# Nanobody mutations at the surface of a lumazine-binding protein

The target is a lumazine-binding protein, or one domain of it, from Pseudomonadota.

Target sequence: MEAERQAIEAVVRDYVEGMVRADATLLRGAFHPDSRIVGHFGPDLQWISPEAFIAGLQAKGPVVAEGEAPVWRLESLDLTGDTALAKVTDVYAGLDFTDYLSLLKIDGRWRIVHKLFHLHG

Starting nanobody: EVQLVESGGGLVQPGGSLRLSCAASGFNFRIFAMSWVRQAPGKGLEWIGRIEFKGGTSYNPSLKSLVTISRDNSKNTLYLQMNSLRAEDTATYYCAKPNFFEVLPEGDLDGLKYWGQGTTVTVSS

Backbone model:
Amino acid sequence: MEAERQAIEAVVRDYVEGMVRADATLLRGAFHPDSRIVGHFGPDLQWISPEAFIAGLQAKGPVVAEGEAPVWRLESLDLTGDTALAKVTDVYAGLDFTDYLSLLKIDGRWRIVHKLFHLHG
Amino acid sequence: EVQLVESGGGLVQPGGSLRLSCAASGFNFRIFAMSWVRQAPGKGLEWIGRIEFKGGTSYNPSLKSLVTISRDNSKNTLYLQMNSLRAEDTATYYCAKPNFFEVLPEGDLDGLKYWGQGTTVTVSS
Repeated sequence: MEAERQAIEAVVRDYVEGMVRADATLLRGAFHPDSRIVGHFGPDLQWISPEAFIAGLQAKGPVVAEGEAPVWRLESLDLTGDTALAKVTDVYAGLDFTDYLSLLKIDGRWRIVHKLFHLHG
Repeated sequence: EVQLVESGGGLVQPGGSLRLSCAASGFNFRIFAMSWVRQAPGKGLEWIGRIEFKGGTSYNPSLKSLVTISRDNSKNTLYLQMNSLRAEDTATYYCAKPNFFEVLPEGDLDGLKYWGQGTTVTVSS
């Protein structure tokens, strides 16, 4: 369904834009508050809430210049009813990531309920 | 694996200066905040300061006039410049790395997850 795919892509865009700009409003809109962000950041296991993710990003500040578009791509999207799995590649602070996002439509809105990430390199 | 290797320690006269280095590998050094910590013989750990990935620094107020932290991301190296050294600055000096998303208060040591082996500075006439 094209409308649902566009809605999901908009949520993914808000996540990537929020991340590179350290924008709490965008990130809270994209993530369900009970979601988890999980993966290895180099040697460091992360298993954190969206609020811990936001706090860490805000401590670092924006990593793109004003007006600079983030580099990202929706590689695949499996949509089934009110559930979706999205594979995303993105760049944060010059680092290349692959994200596996689980999304759920809750009260008419798509939200990320889990992010599983891999840091390349 | 994370490796942090401090160097540049040694014997220095009171009033002297010394520059310590910390060579980092096994992680993306340029995007991590990095800290220096010291331990005088028979004493507890004392936080010296931190440098953020964009270069902003914060220091232990009691040491602020004596130390400067810098980084060279092209060499994956953290530096501690120490001036006007005193006998009480005799210590083992460590560099340390937090978890990426950890937000640490100034002076916090519990969030520093990886530590080097340390380099010893002796200030003696």

The target site spans strands (Phe41, Asp44, Gln46, Ile48, Tyr92, Leu95), a helix (Ala55, Gly56, Leu57, Lys60) and loops (Pro43, Pro62, Val63, Ala93). It is largely nonpolar, with charges at Asp44 and Lys60.

All structures and effects on binding described here are computed predictions, not measurements. Residues are numbered sequentially along each chain. Each variant mutates the template, the best nanobody so far.

## Phe101Tyr

Phe101, in the nanobody's third binding loop (CDR3), rests against target Gln46, Ile48, Phe53, Gly56 and Leu57. Tyrosine is expected to make little difference, so the template stays.

The ring keeps the same partners, suggesting room for a hydroxyl but no reward for it. Nanobody Phe100 loses its backbone hydrogen bond to target Asp44.

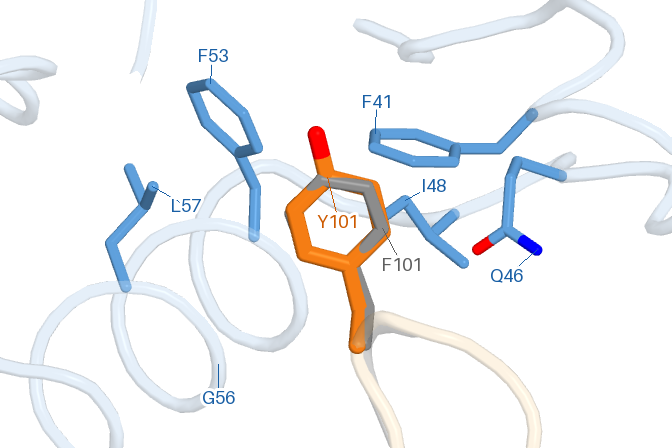
Phe101Tyr, with the old side chain gray, the new one orange, and target residues including Gln46, Ile48 and Leu57 blue. Throughout, dashed lines are the polar contacts of just the one model drawn; some don't hold up in repeat predictions, and the text doesn't count them.

## Pro98Lys

Pro98 in CDR3 only grazes target Asp44. Predicted binding is about the same with lysine, which is not kept.

The new positive charge lies near target Lys60, where repulsion may offset any attraction to the aspartate.

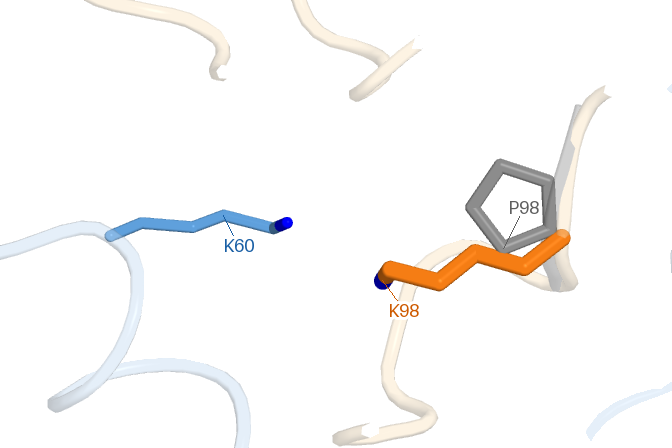
Pro98Lys beside target Lys60.

## Asn99Asp and Phe100Leu

In CDR3, Asn99 touches target Asp44. Phe100 contacts target Phe41, Lys60 and Tyr92, and its backbone hydrogen-bonds to Asp44 and Lys60. Together these mutations are expected to hurt greatly.

No reliable bound structure emerges. Placing an acid beside target Asp44 and removing an aromatic ring are both plausible costs.

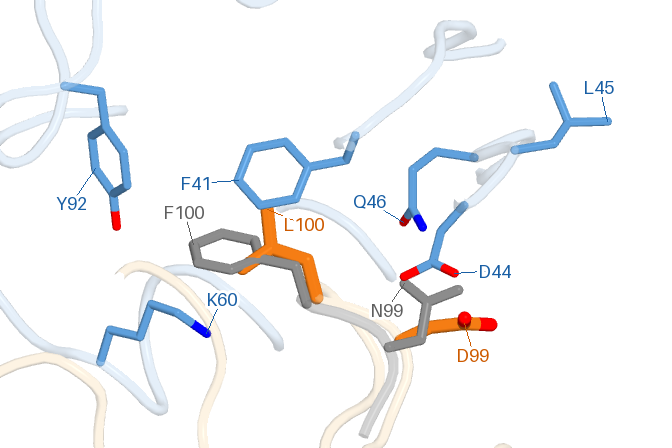
Asn99Asp and Phe100Leu with target Phe41, Asp44, Lys60 and Tyr92.

## Arg30Gly and Phe53Gly

Arg30 in CDR1 hydrogen-bonds to the backbone of target Ala93, while the nanobody's Phe53, in CDR2, lies against target Lys60 and Val63. Two glycines are predicted to hurt badly.

The nanobody's placement becomes uncertain. Glycine removes both side chains and may also loosen both loops.

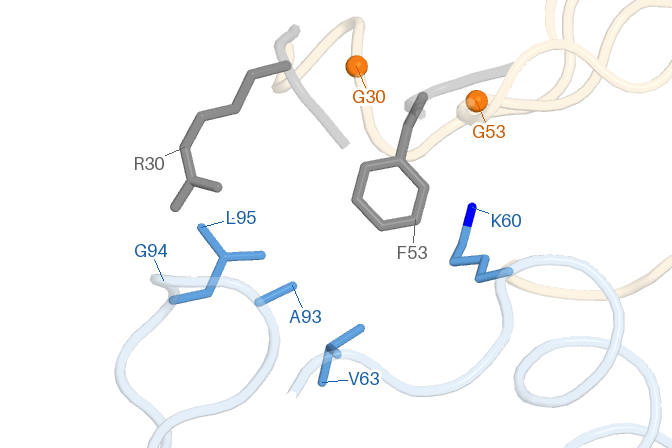
Arg30Gly and Phe53Gly with target Lys60, Val63 and Ala93.

## Arg30Ser and Tyr114Gly

Here Arg30, the partner of target Ala93, changes along with CDR3's Tyr114, which brushes target Pro43 and Asp44. The pair is expected to hurt.

New contacts cannot be assigned with confidence. Serine may be too short for arginine's hydrogen bond, and the lost tyrosine may have supported CDR3.

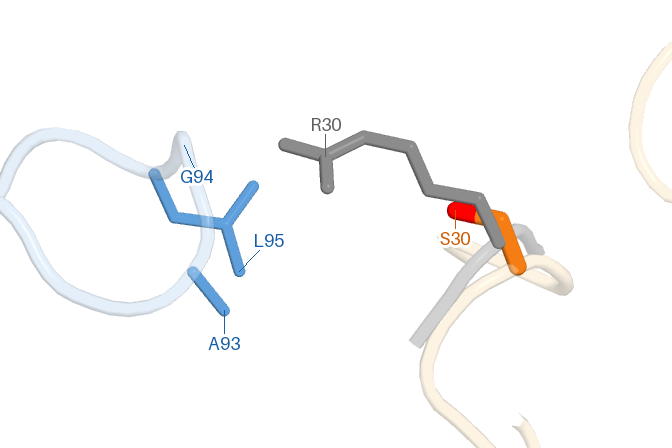
Arg30Ser near target Ala93, Gly94 and Leu95.

## Arg30Thr and Phe53Arg

This variant replaces Arg30, which reaches target Ala93, and nanobody Phe53, which covers target Lys60 and Val63. The prediction is that it hurts severely.

There is no dependable model of the complex. An arginine near target Lys60 could trade nonpolar packing for repulsion, though threonine may share the blame.

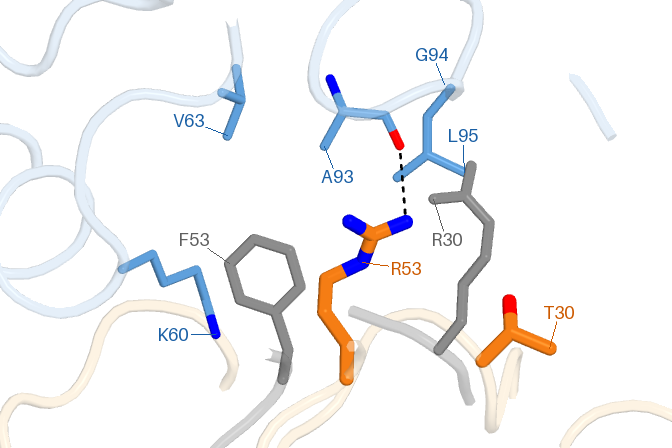
Arg30Thr and Phe53Arg with target Lys60, Val63 and Ala93.

## Phe27Trp and Phe100Arg

Phe27 in CDR1 leans on target Pro43, and Phe100 in CDR3 sits among target Phe41, Lys60 and Tyr92. Mutating both is expected to hurt greatly.

The binding geometry is unresolved. Tryptophan may crowd its neighbors, and arginine seems poorly suited to a patch that already holds a lysine.

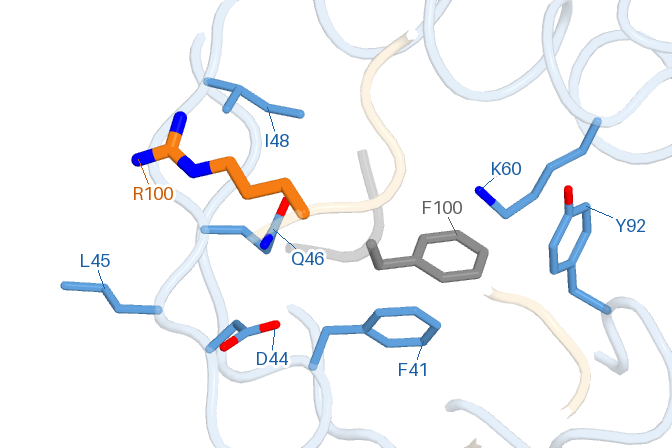
Phe100Arg with target Phe41, Asp44, Lys60 and Tyr92.

## Asn28Tyr and Arg30Leu

Within CDR1, Asn28 touches target Leu95 and Arg30 bonds to target Ala93. This combination hurts predicted binding.

It yields no trustworthy placement, but leucine's side chain cannot make arginine's hydrogen bond. Because every Arg30 mutation has had a companion, arginine's own contribution remains an inference.

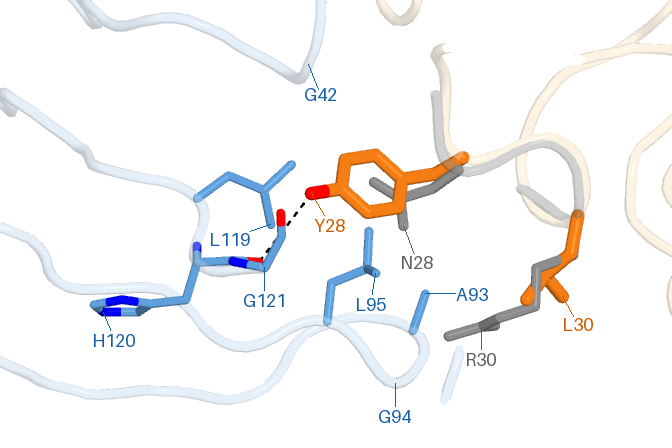
Asn28Tyr and Arg30Leu near target Ala93, Leu95 and Leu119.

## Lys54Tyr

Lys54 in CDR2 donates a hydrogen bond to the backbone of target Pro62. This single mutation is expected to hurt sharply, leaving the starting nanobody as the template.

The complex cannot be modelled confidently. A flexible lysine can probably reach that backbone carbonyl in a way that a bulky ring cannot.

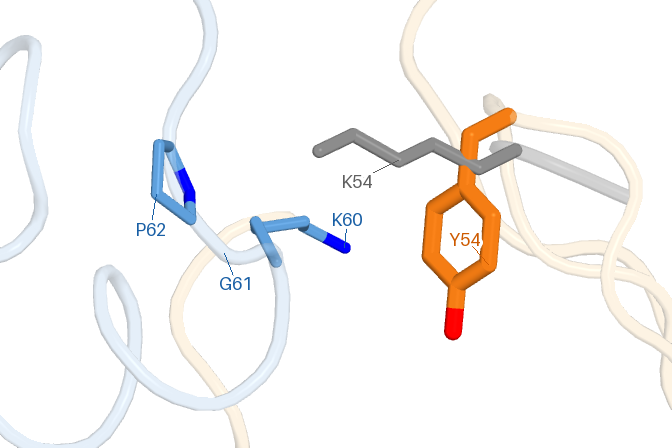
Lys54Tyr beside target Lys60, Gly61 and Pro62.

## Phe100Pro

Nanobody Phe100 contacts target Phe41, Lys60 and Tyr92, with backbone hydrogen bonds to Asp44 and Lys60. Proline is expected to help, and this variant becomes the template.

Pro100 lies against target Phe41, Asp44 and Gln46. Nanobody Phe101 exchanges target Gln46 and Ile48 for Lys60 and Tyr92, while nanobody Asn99 loses contact with target Asp44. Proline restricts the backbone, and may shape CDR3 so that the neighboring ring takes over the vacated patch.

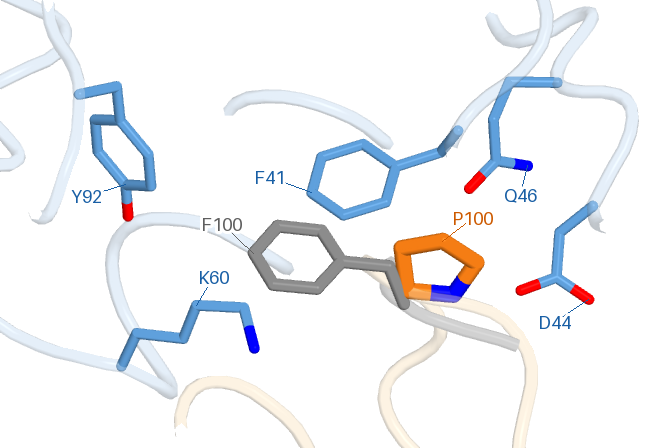
Phe100Pro with target Phe41, Asp44, Gln46, Lys60 and Tyr92.

## Asn28Ile and Phe32Tyr

In CDR1, Asn28 meets target Leu95 and Phe32 meets target Phe41. The two mutations are predicted to help, and both enter the template.

Ile28 offers target Leu95 a nonpolar partner. Tyr32 keeps the contact with target Phe41 and adds packing and a hydrogen bond to Asp44. Either change could account for the gain.

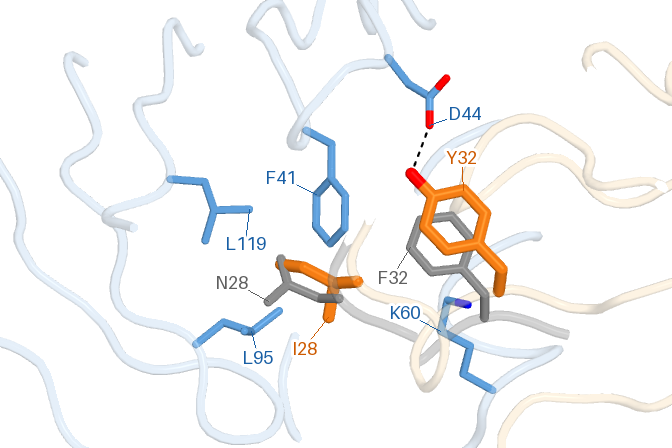
Asn28Ile and Phe32Tyr with target Phe41, Asp44 and Leu95.

## Val103Ala and Lys113Asn

In CDR3, Val103 touches target Ala55, whereas Lys113 has no consistent target partner. Changing both is expected to help, so the pair is carried forward.

Ala103 still touches target Ala55, and Asn113 hydrogen-bonds to target Asp44. Nanobody Phe101 loses contact with target Gly56. The new bond is a plausible cause, although the smaller alanine may also fit the helix better.

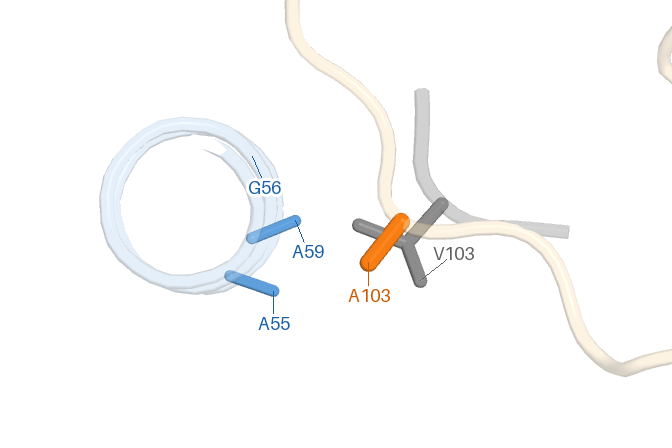
Val103Ala beside target Ala55, Gly56 and Ala59.

## Glu102Asp

Glu102 in CDR3 makes only glancing contact with target Gly56. Shortening it is expected to be neutral, and the template is unchanged.

Aspartate keeps the charge and the marginal contact, which probably explains the indifference.

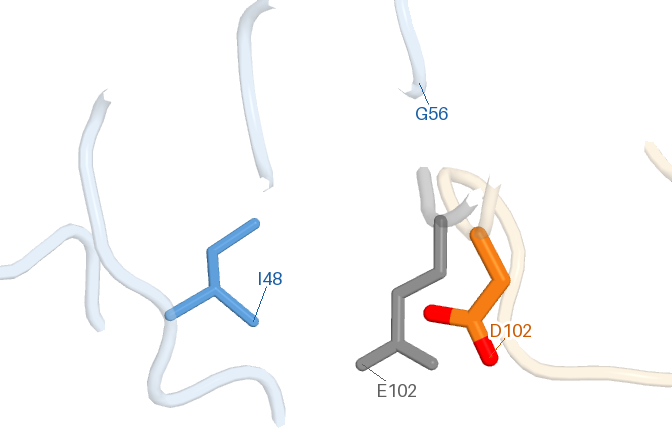
Glu102Asp near target Ile48 and Gly56.

## Ile31Tyr and Asn113Tyr

Ile31 in CDR1 sits against target Phe41 and Leu95, with a backbone hydrogen bond to Lys60. Nanobody Asn113 bonds to target Asp44. Tyrosines at both positions are predicted to hurt greatly, and neither is kept.

Tyr31 retains its contacts and adds packing on target Ala93 and a hydrogen bond to that residue's backbone. Tyr113 has no stable target contact. Losing the bond to target Asp44 may contribute, but the contacts alone hardly explain so large a drop.

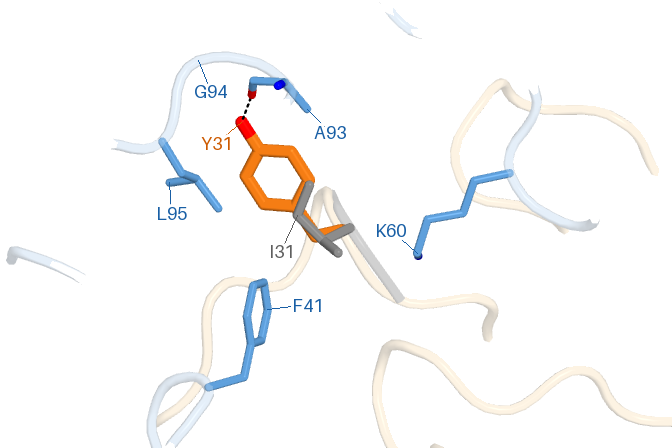
Ile31Tyr with target Phe41, Lys60, Ala93 and Leu95.

## Pro98Gly and Glu102Tyr

Both CDR3 residues are peripheral: Pro98 skims target Asp44, and Glu102 skims target Gly56. The variant is expected to hurt and is set aside.

Gly98 remains marginal, Tyr102 gains contact with target Ile48, and nanobody Pro100 loses target Gln46. Added flexibility from glycine might outweigh the new packing.

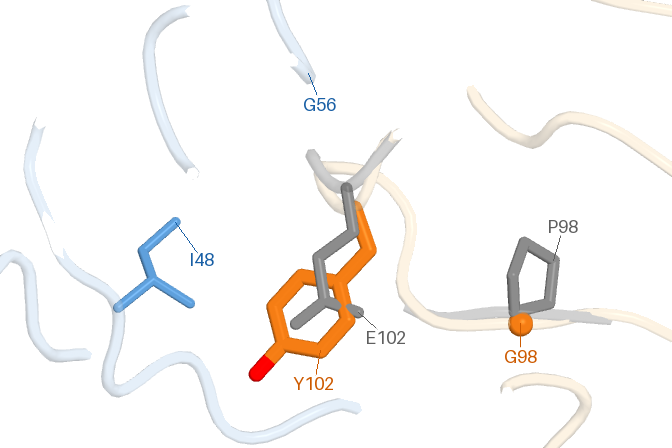
Pro98Gly and Glu102Tyr with target Ile48 and Gly56.

## Ile28Pro and Asp110Gly

Ile28 in CDR1 contacts target Leu95, while Asp110 in CDR3 has no lasting target contact. Predicted binding is hurt by this pair, so the template stands.

Pro28 touches target Phe41 and Leu95, and Gly110 stays unengaged. Nanobody Ile31 and Phe101 gain contacts with target Lys60 and Gly56 respectively, and nanobody Tyr32 bonds to the backbone of target Phe41. These gains do not explain the result, which may reflect altered loop stability.

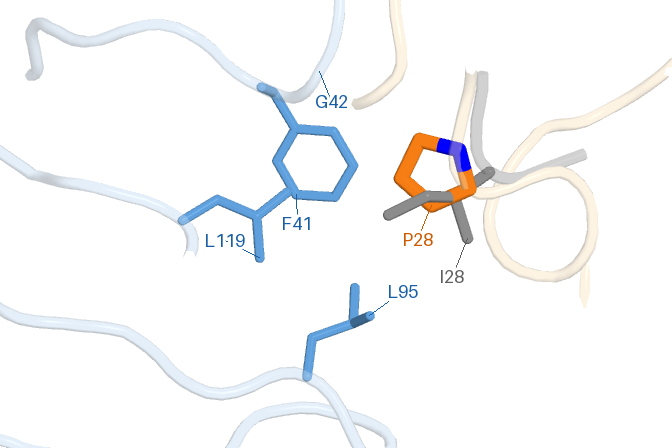
Ile28Pro near target Phe41, Leu95 and Leu119.

## The final design

The best design carries Asn28Ile, Phe32Tyr, Phe100Pro, Val103Ala and Lys113Asn. It has a confidently modelled interface and is predicted to bind far better than the start.

Final nanobody: EVQLVESGGGLVQPGGSLRLSCAASGFIFRIYAMSWVRQAPGKGLEWIGRIEFKGGTSYNPSLKSLVTISRDNSKNTLYLQMNSLRAEDTATYYCAKPNPFEALPEGDLDGLNYWGQGTTVTVSS

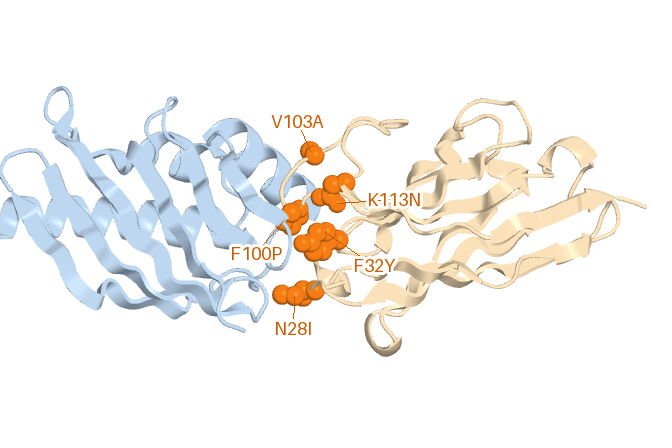
The final complex, with the target pale blue, the nanobody pale orange and side chains that differ from the start as orange spheres.

## What this target wants

The predictions favor nonpolar cover for target Phe41 and Leu95, supplied by nanobody Ile28, Ile31 and the ring of Tyr32. In CDR3 they favor proline at 100, with Phe101 against target Phe41, Leu57, Lys60 and Tyr92, and a small alanine at 103 facing the helix. Target Asp44 is well served by a salt bridge from nanobody Lys97 and hydrogen bonds from Tyr32 and Asn113.

They also favor keeping nanobody Lys54 as a donor to the target backbone. Paired mutations suggest, less directly, keeping the donor Arg30 and the aromatic Phe53 of the nanobody.

The substitutions to avoid are tyrosine at nanobody position 54 and, more tentatively, acid at 99, arginine at 53 or 100, and glycines in the loops. Extra contacts alone do not ensure better predicted binding.